Side-chain swaps in a minibinder against a chemoreceptor zinc-binding domain protein

The target is a chemoreceptor zinc-binding domain-containing protein from Alphaproteobacteria.

Target sequence: MSTSFYVEEITAGIGAHGTWKMKLKTAITTASSDFKPSVVRCDDQCALGKWLHGSKIDAQTKLGMPYKVNKRVHAEFHECAARVLELALAGKAKDAQALLDGEFKERSEKVVRALNKWKGELLSSTKAA

Starting minibinder: QTLEETLDEKWIEMPDDDDDEERRARRIYNIYRRASKKFSKDPKAQRQLEKMIKQFKKELKKSKLLQ

A model of the two together, with the target as the first chain:
């Protein structure tokens, strides 16, 4: 039961995660954004983050490695995204773009890999049950 | 590279052992054991690992993988 909902939330999270590159690219291009870096830095304000920090994930799951890894990787991604936005808003477009194409890309790909691994483990566990 | 980054990357790269829960548990335990060796001279990392291993063993008992 709860495993099916976890898979749905993870799948939605992967999809929503893909929008961050364009949000940050727009901020770089315009040196402006509707998002504050202090808010972007928080890993509990986006839909995936609200789910990760919320009560719909049981306590046993929160003790497991898949949860802990994904929570950390997601938080590190938000820290990096905030740094890109800070550079963009400061008018440092070249530095922001370099960060976006470098560390941000690496962290974004890690988020997707970690979420997909968690999803794969949940699907395997369901088949075994 | 920090202890946590090391553990995260090892788990992400861990083979997918489909329906074999025992093999999966052994792989996770080996991730902790190898990290303990890598950080053998780091007392803070050793304390963190001890807590993580203790909690992991507790979870194995609840899931009855030690039956």
């Amino acid at each position: 039961m709860s495993t099916s909902f976890y898979v749905e939330e993870i799948t939605a999270g992967i999809g929503a995660h893909g929008t961050w590159k364009m949000k940050l690219k727009t901020a770089i291009t315009t040196a402006s954004s509707d998002f504050k870096p202090s808010v972007v830095r928080c890993d509990d304000q986006c839909a995936l983050g609200k789910w990760l920090h919320g009560s719909k994930i049981d306590a046993q799951t929160k003790l497991g490695m898949p949860y802990k890894v994904n929570k950390r990787v997601h938080a590190e991604f938000h820290e990096c995204a905030a740094r890109v936005l800070e550079l963009a808003l400061a008018g440092k477009a070249k530095d922001a773009q370099a960060l976006l194409d470098g560390e941000f890309k690496e962290r974004s790909e890690k988020v997707v890999r970690a979420l997909n691994k968690w999803k794969g483990e949940l699907l395997s566990s369901t088949k075994a049950a | 590279q920090t202890l946590e980054e090391t553990l995260d990357e090892k788990w992400i790269e861990m083979p997918d052992d489909d329906d074999d829960e025992e093999r999966r548990a052994r792989r996770i335990y080996n991730i902790y054991r190898r990290a303990s060796k890598k950080f053998s001279k780091d007392p803070k990392a050793q304390r963190q690992l001890e807590k993580m291993i203790k909690q992991f063993k507790k979870e194995l008992k609840k899931s009855k993988l030690l039956q």

All structures and outcomes described here are computational predictions of the binding interface, not measurements.

The first variant swaps W11→S in the binder's first helix, and predicted affinity falls sharply. The tryptophan lies against target M65, P66, V69, K117, W118 and E121, and forms a hydrogen bond with E121. Serine is probably far too small to cover this largely nonpolar patch, and the variant cannot be placed reliably on the target. The starting design remains the current lead.

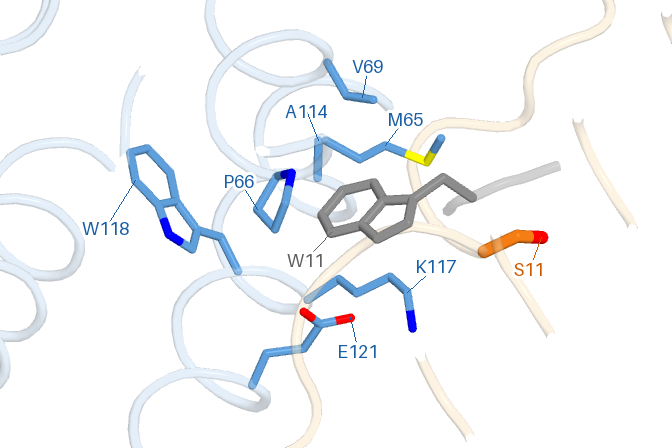
W11→S overlaid on the earlier pose near target M65, V69, W118 and E121, with the old side chain in gray, the new one in orange and target residues in blue. Dashes in these pictures mark polar contacts in a single prediction; the text goes by what most predictions agree on, which may be fewer bonds.

Next, D19→P in the binder's loop is paired with E59→L in its third helix, and predicted affinity increases. P19 touches target A128 as the aspartate did, while L59 keeps the contact with target L63 and also reaches Q60. The loop's backbone hydrogen bond to target K117 shifts from binder M14 to P15, binder D16 settles against target K117 and G120, and binder R24 loses its salt bridge to target E121. Leucine plausibly suits the nonpolar L63 better than glutamate, and proline may stiffen the loop, but their effects cannot be separated. Both swaps are carried forward.

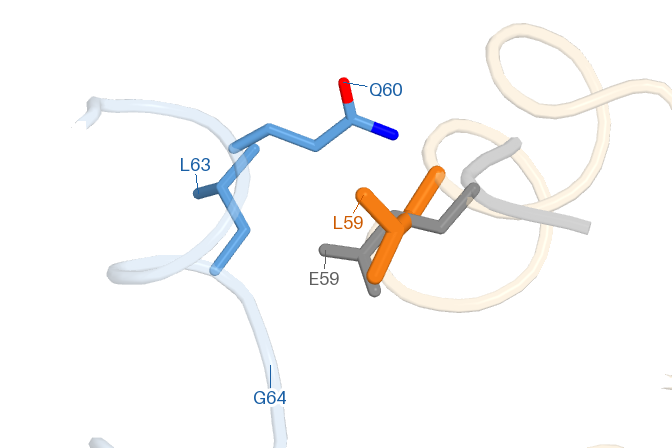
E59→L beside target Q60, L63 and G64.

With E4→P in the first helix, the binder is predicted to bind more weakly than the current lead. Proline still touches target R72 but cannot form the glutamate's salt bridge, and the return of binder M14's backbone hydrogen bond to target K117 does not compensate. Because proline lacks the amide hydrogen used in helical bonding, the cost may lie in a disturbed helix more than in the missing charge. The swap is dropped.

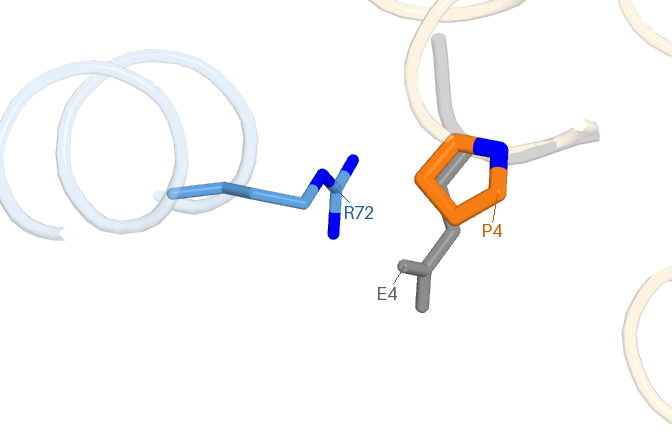
E4→P beside target R72.

The swap Q55→D, in the third helix, is expected to enhance affinity. Glutamine rests on target L63 and hydrogen-bonds to target K68, whereas aspartate touches both and forms a salt bridge with the lysine. Pairing opposite charges is the likely benefit. Elsewhere, binder L7 meets target M65, binder K58 meets target L63, and binder M14 regains its backbone bond to target K117, although binder E4 loses its salt bridge to target R72. This variant becomes the current lead.

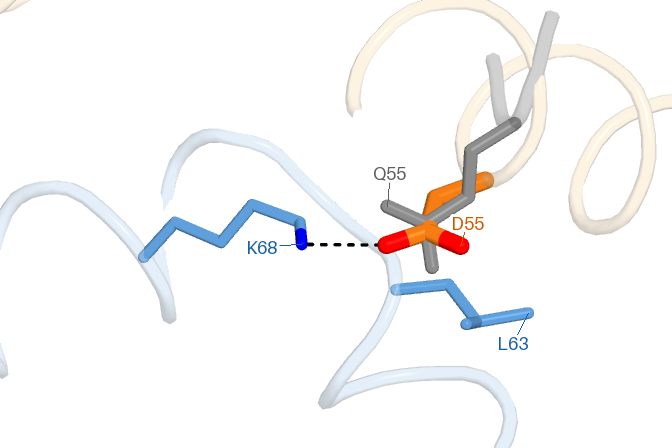
Q55→D beside target L63 and K68.

Back in the first helix, I12→D makes predicted affinity decrease steeply. Isoleucine sits against target V69, K110 and A114, and with aspartate there is no dependable model of the complex. A nearby lysine might seem to invite an acid, but this site probably needs a hydrocarbon side chain to match the valine, the alanine and the lysine's long stem. I12 stays.

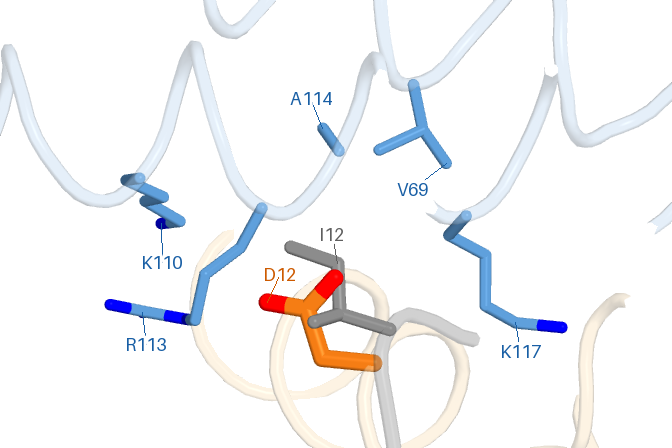
I12→D overlaid on the earlier pose, near target V69, K110 and A114.

The loop variant M14→V underperforms in silico by a wide margin. Its backbone hydrogen bond to target K117 survives, and the only loss is the close packing of binder D55 against target K68. These contacts do not explain so large a drop. Valine branches close to the backbone and may support the loop's shape less well than methionine, which is retained.

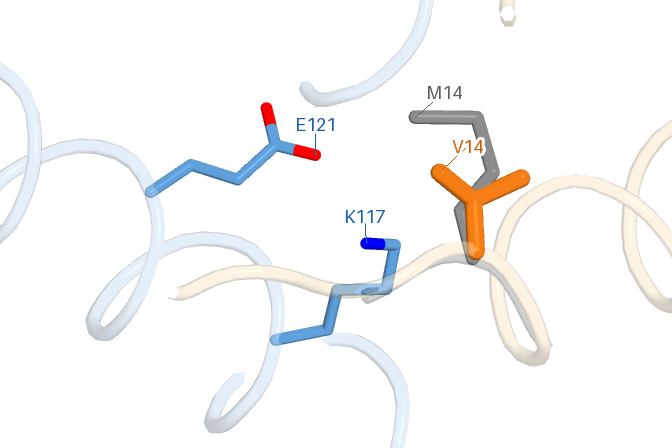
M14→V beside target K117 and E121.

When the third helix takes M52→D, predicted affinity rises. Methionine has no consistent contact with the target here, while aspartate forms a salt bridge with target K68, joining binder D55 at that lysine. Binder L7 loses its hold on target M65, but the added charge pair appears to outweigh this. D52 joins the current lead, showing how an unused position can be brought into the interface.

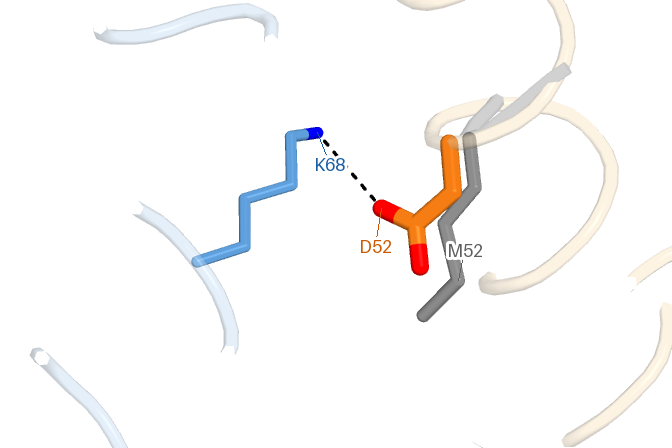
M52→D beside target K68.

Another loop swap, M14→R, is expected to reduce affinity greatly. The backbone bond to target K117 persists, but arginine puts a positive charge close to that lysine. Binder W11 loses its hydrogen bond and packing with target E121, binder P15 loses its backbone bond to K117, and binder D16 approaches the similarly charged E121. New contacts from binder W11 to target K117 and from binder I12 to target R113 do not make up for this. Repulsion may contribute, but since neutral valine also fares badly, methionine may have a role in organizing the loop. The current lead keeps M14.

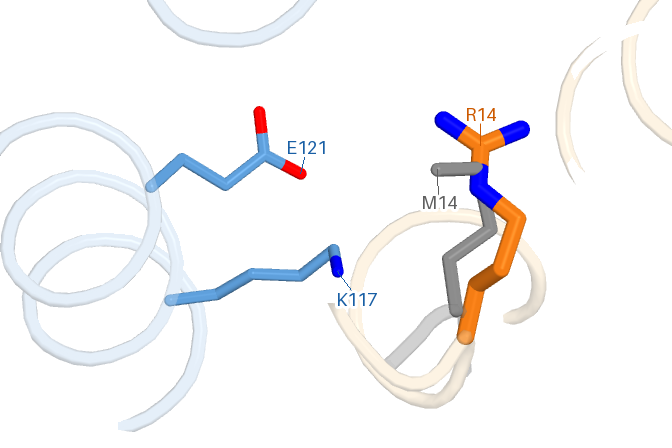
M14→R beside target K117 and E121.

Shortening an acid with E4→D leaves predicted affinity about the same. In the current lead the glutamate simply rests against target R72, and aspartate keeps that contact while adding a salt bridge. This pairing seems to be worth little, perhaps because water competes for charges near the end of the helix. The swap is not adopted.

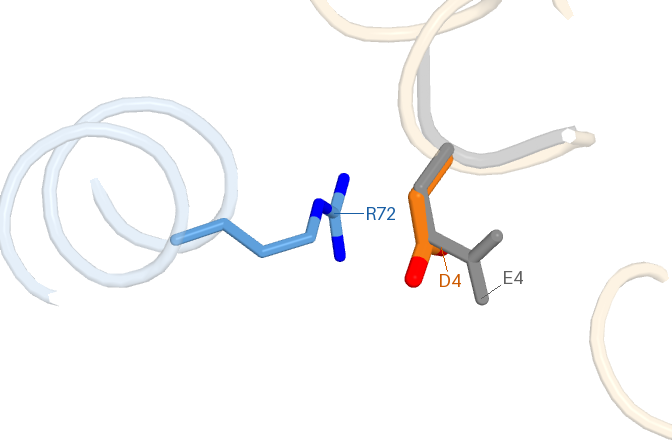
E4→D beside target R72.

A variant combining W11→I in the first helix with D17→Y in the loop is predicted to bind much more weakly. In the current lead, W11 spans target M65, P66, V69, A114, K117, W118 and E121, while D17 only grazes target S124. The variant has no reliable bound arrangement. Given the serine result, loss of the broad tryptophan ring is the likelier cause, though the tyrosine may share the blame. Neither swap is kept.

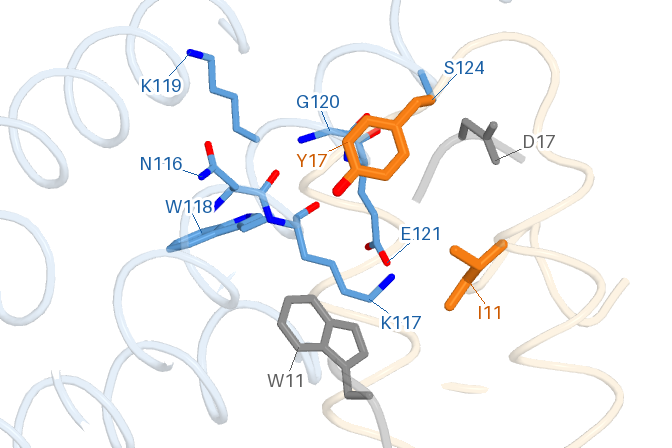
W11→I and D17→Y overlaid on the earlier pose, near target K117, W118, E121 and S124.

In the second helix, Y32→W decreases predicted affinity. Tyrosine lies against target M65, whereas tryptophan hardly reaches it despite being larger. Binder I31 also loses contact with M65, and binder K51 comes near the like charge of target K68. The bulkier ring may fit poorly and shift its neighbors, so the current lead retains Y32.

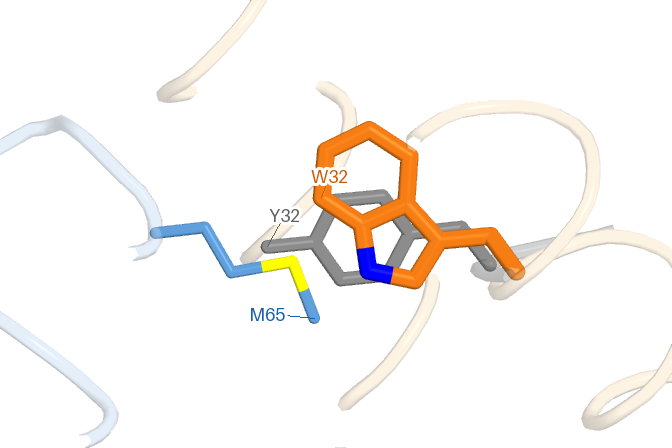
Y32→W beside target M65.

The loop swap D16→Q brings essentially no change in predicted affinity. Glutamine keeps the contact with target K117 but lacks the backbone hydrogen bond to target S124 seen with aspartate. Neither that bond nor the negative charge appears decisive, and the current lead stands.

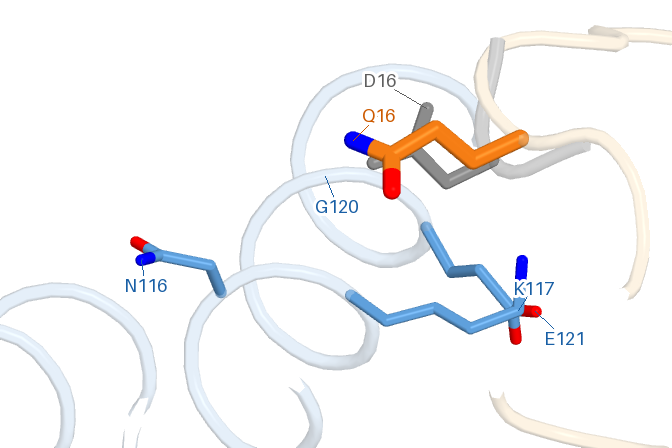
D16→Q near target N116, K117, G120 and E121.

Predicted affinity falls a long way with L7→F in the first helix. Leucine only brushes target M65 and R72, yet with phenylalanine the binder's position on the target becomes uncertain. Such light contacts do not account for the result. The rigid ring might crowd the interface or upset the binder's own packing, and the swap is discarded.

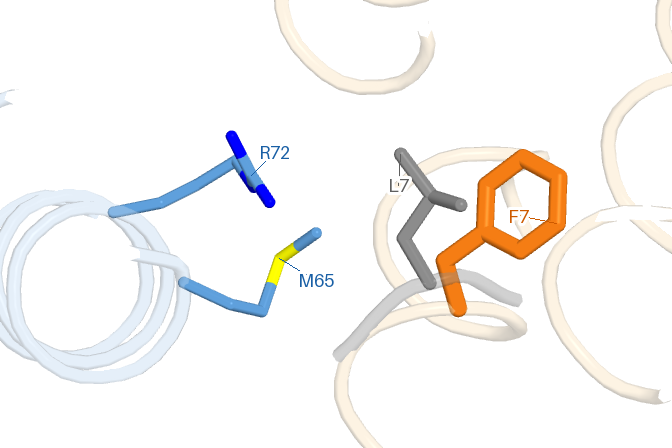
L7→F near target M65 and R72.

At the neighboring position, D8→H strongly underperforms the current lead in silico. Aspartate lies against target V69 and V73 and forms a salt bridge with target R72, although it is also near the negative target E76. Histidine would ease that repulsion, but the variant yields no trustworthy complex. A small acid facing R72 probably matters more than relief from E76, and D8 is kept.

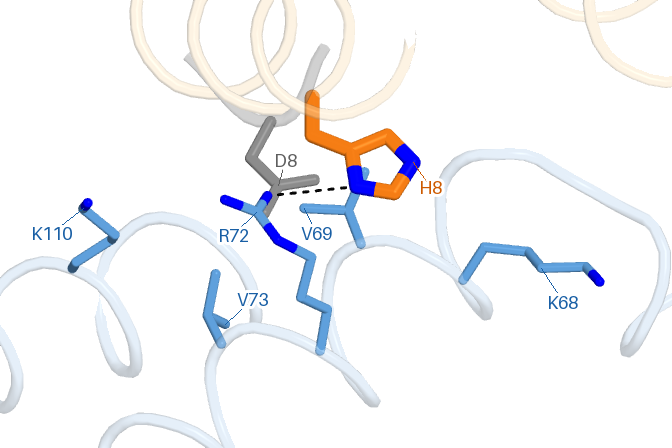
D8→H near target V69, R72 and V73.

The variant W11→R is predicted to bind far more weakly. The tryptophan's broad contacts, from target M65 and V69 across to W118 and E121, give way to a complex that cannot be modelled with confidence. Arginine is large and could in principle pair with E121, but it would bring a charge into a mostly nonpolar site beside target K117. Together with the other swaps at this position, this suggests a need for a wide aromatic surface. W11 remains.

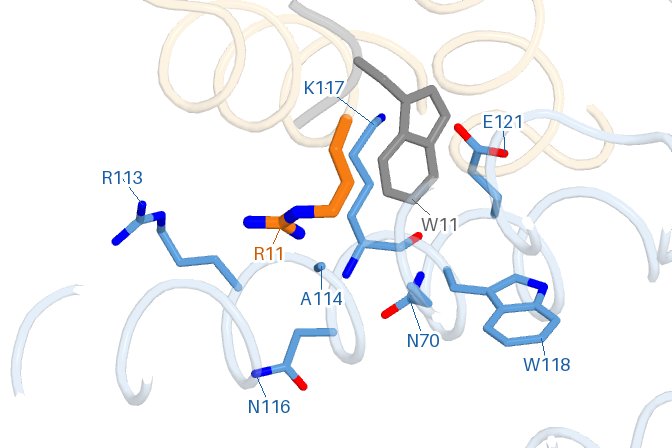
W11→R overlaid on the earlier pose, near target A114, K117, W118 and E121.

Pairing D17→L in the loop with K62→M in the third helix is expected to reduce affinity severely. Beforehand, binder D17 skims target S124 and binder K62 leans on target Q60; afterward, no bound position can be assigned reliably. These modest contacts do not explain the size of the loss. Both swaps replace a charge with a nonpolar group, which might unsettle the binder, but neither is tested alone. Both are dropped.

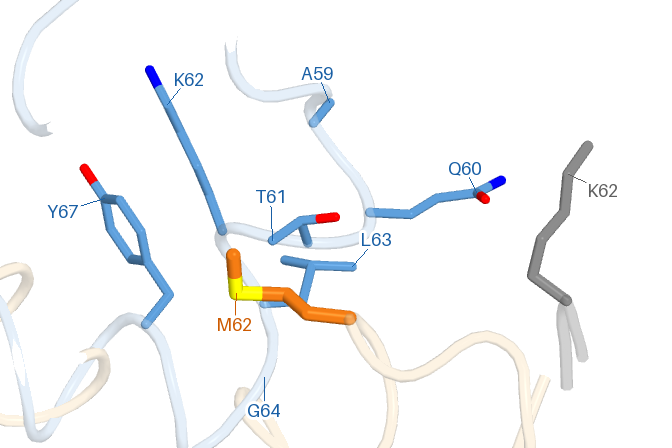
Binder K62→M overlaid on the earlier pose, near target Q60, L63 and Y67.

The best design overall carries D19→P, M52→D, Q55→D and E59→L. Its interface is modelled with confidence, and it is predicted to bind much more tightly than the starting design.

Final minibinder: QTLEETLDEKWIEMPDDDPDEERRARRIYNIYRRASKKFSKDPKAQRQLEKDIKDFKKLLKKSKLLQ

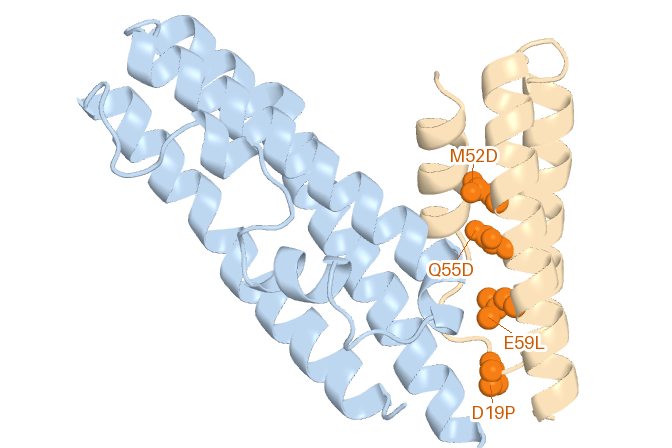
The whole final complex, with the target in pale blue, the binder in pale orange and side chains that differ from the start as orange spheres.

For this target, the predictions favor a nonpolar anchor on the binder's first helix. Tryptophan at position 11 covers the patch around target M65, V69 and W118 and hydrogen-bonds to E121, while isoleucine at 12 meets target V69, K110 and A114. Beside them, aspartate at 8 pairs with target R72. The following loop holds target K117 through its backbone and does best with methionine at 14, and binder I28, I31 and Y32 gather around target M65.

The predicted gains come largely along the third helix, where short acids at binder positions 52 and 55 pair with target K68. Leucine at 59, against target Q60 and L63, is favored in combination with proline at 19. Binder positions 4 and 16 tolerate the mild polar swaps tried there without benefit.

The predictions argue against shrinking or charging the nonpolar anchor, replacing binder D8 or M14, putting proline at 4, or adding bulkier rings at 7 and 32. Hydrophobic swaps at binder positions 17 and 62 also call for caution, although they appear only alongside other changes. A side chain that makes little contact with the target is not necessarily free to change.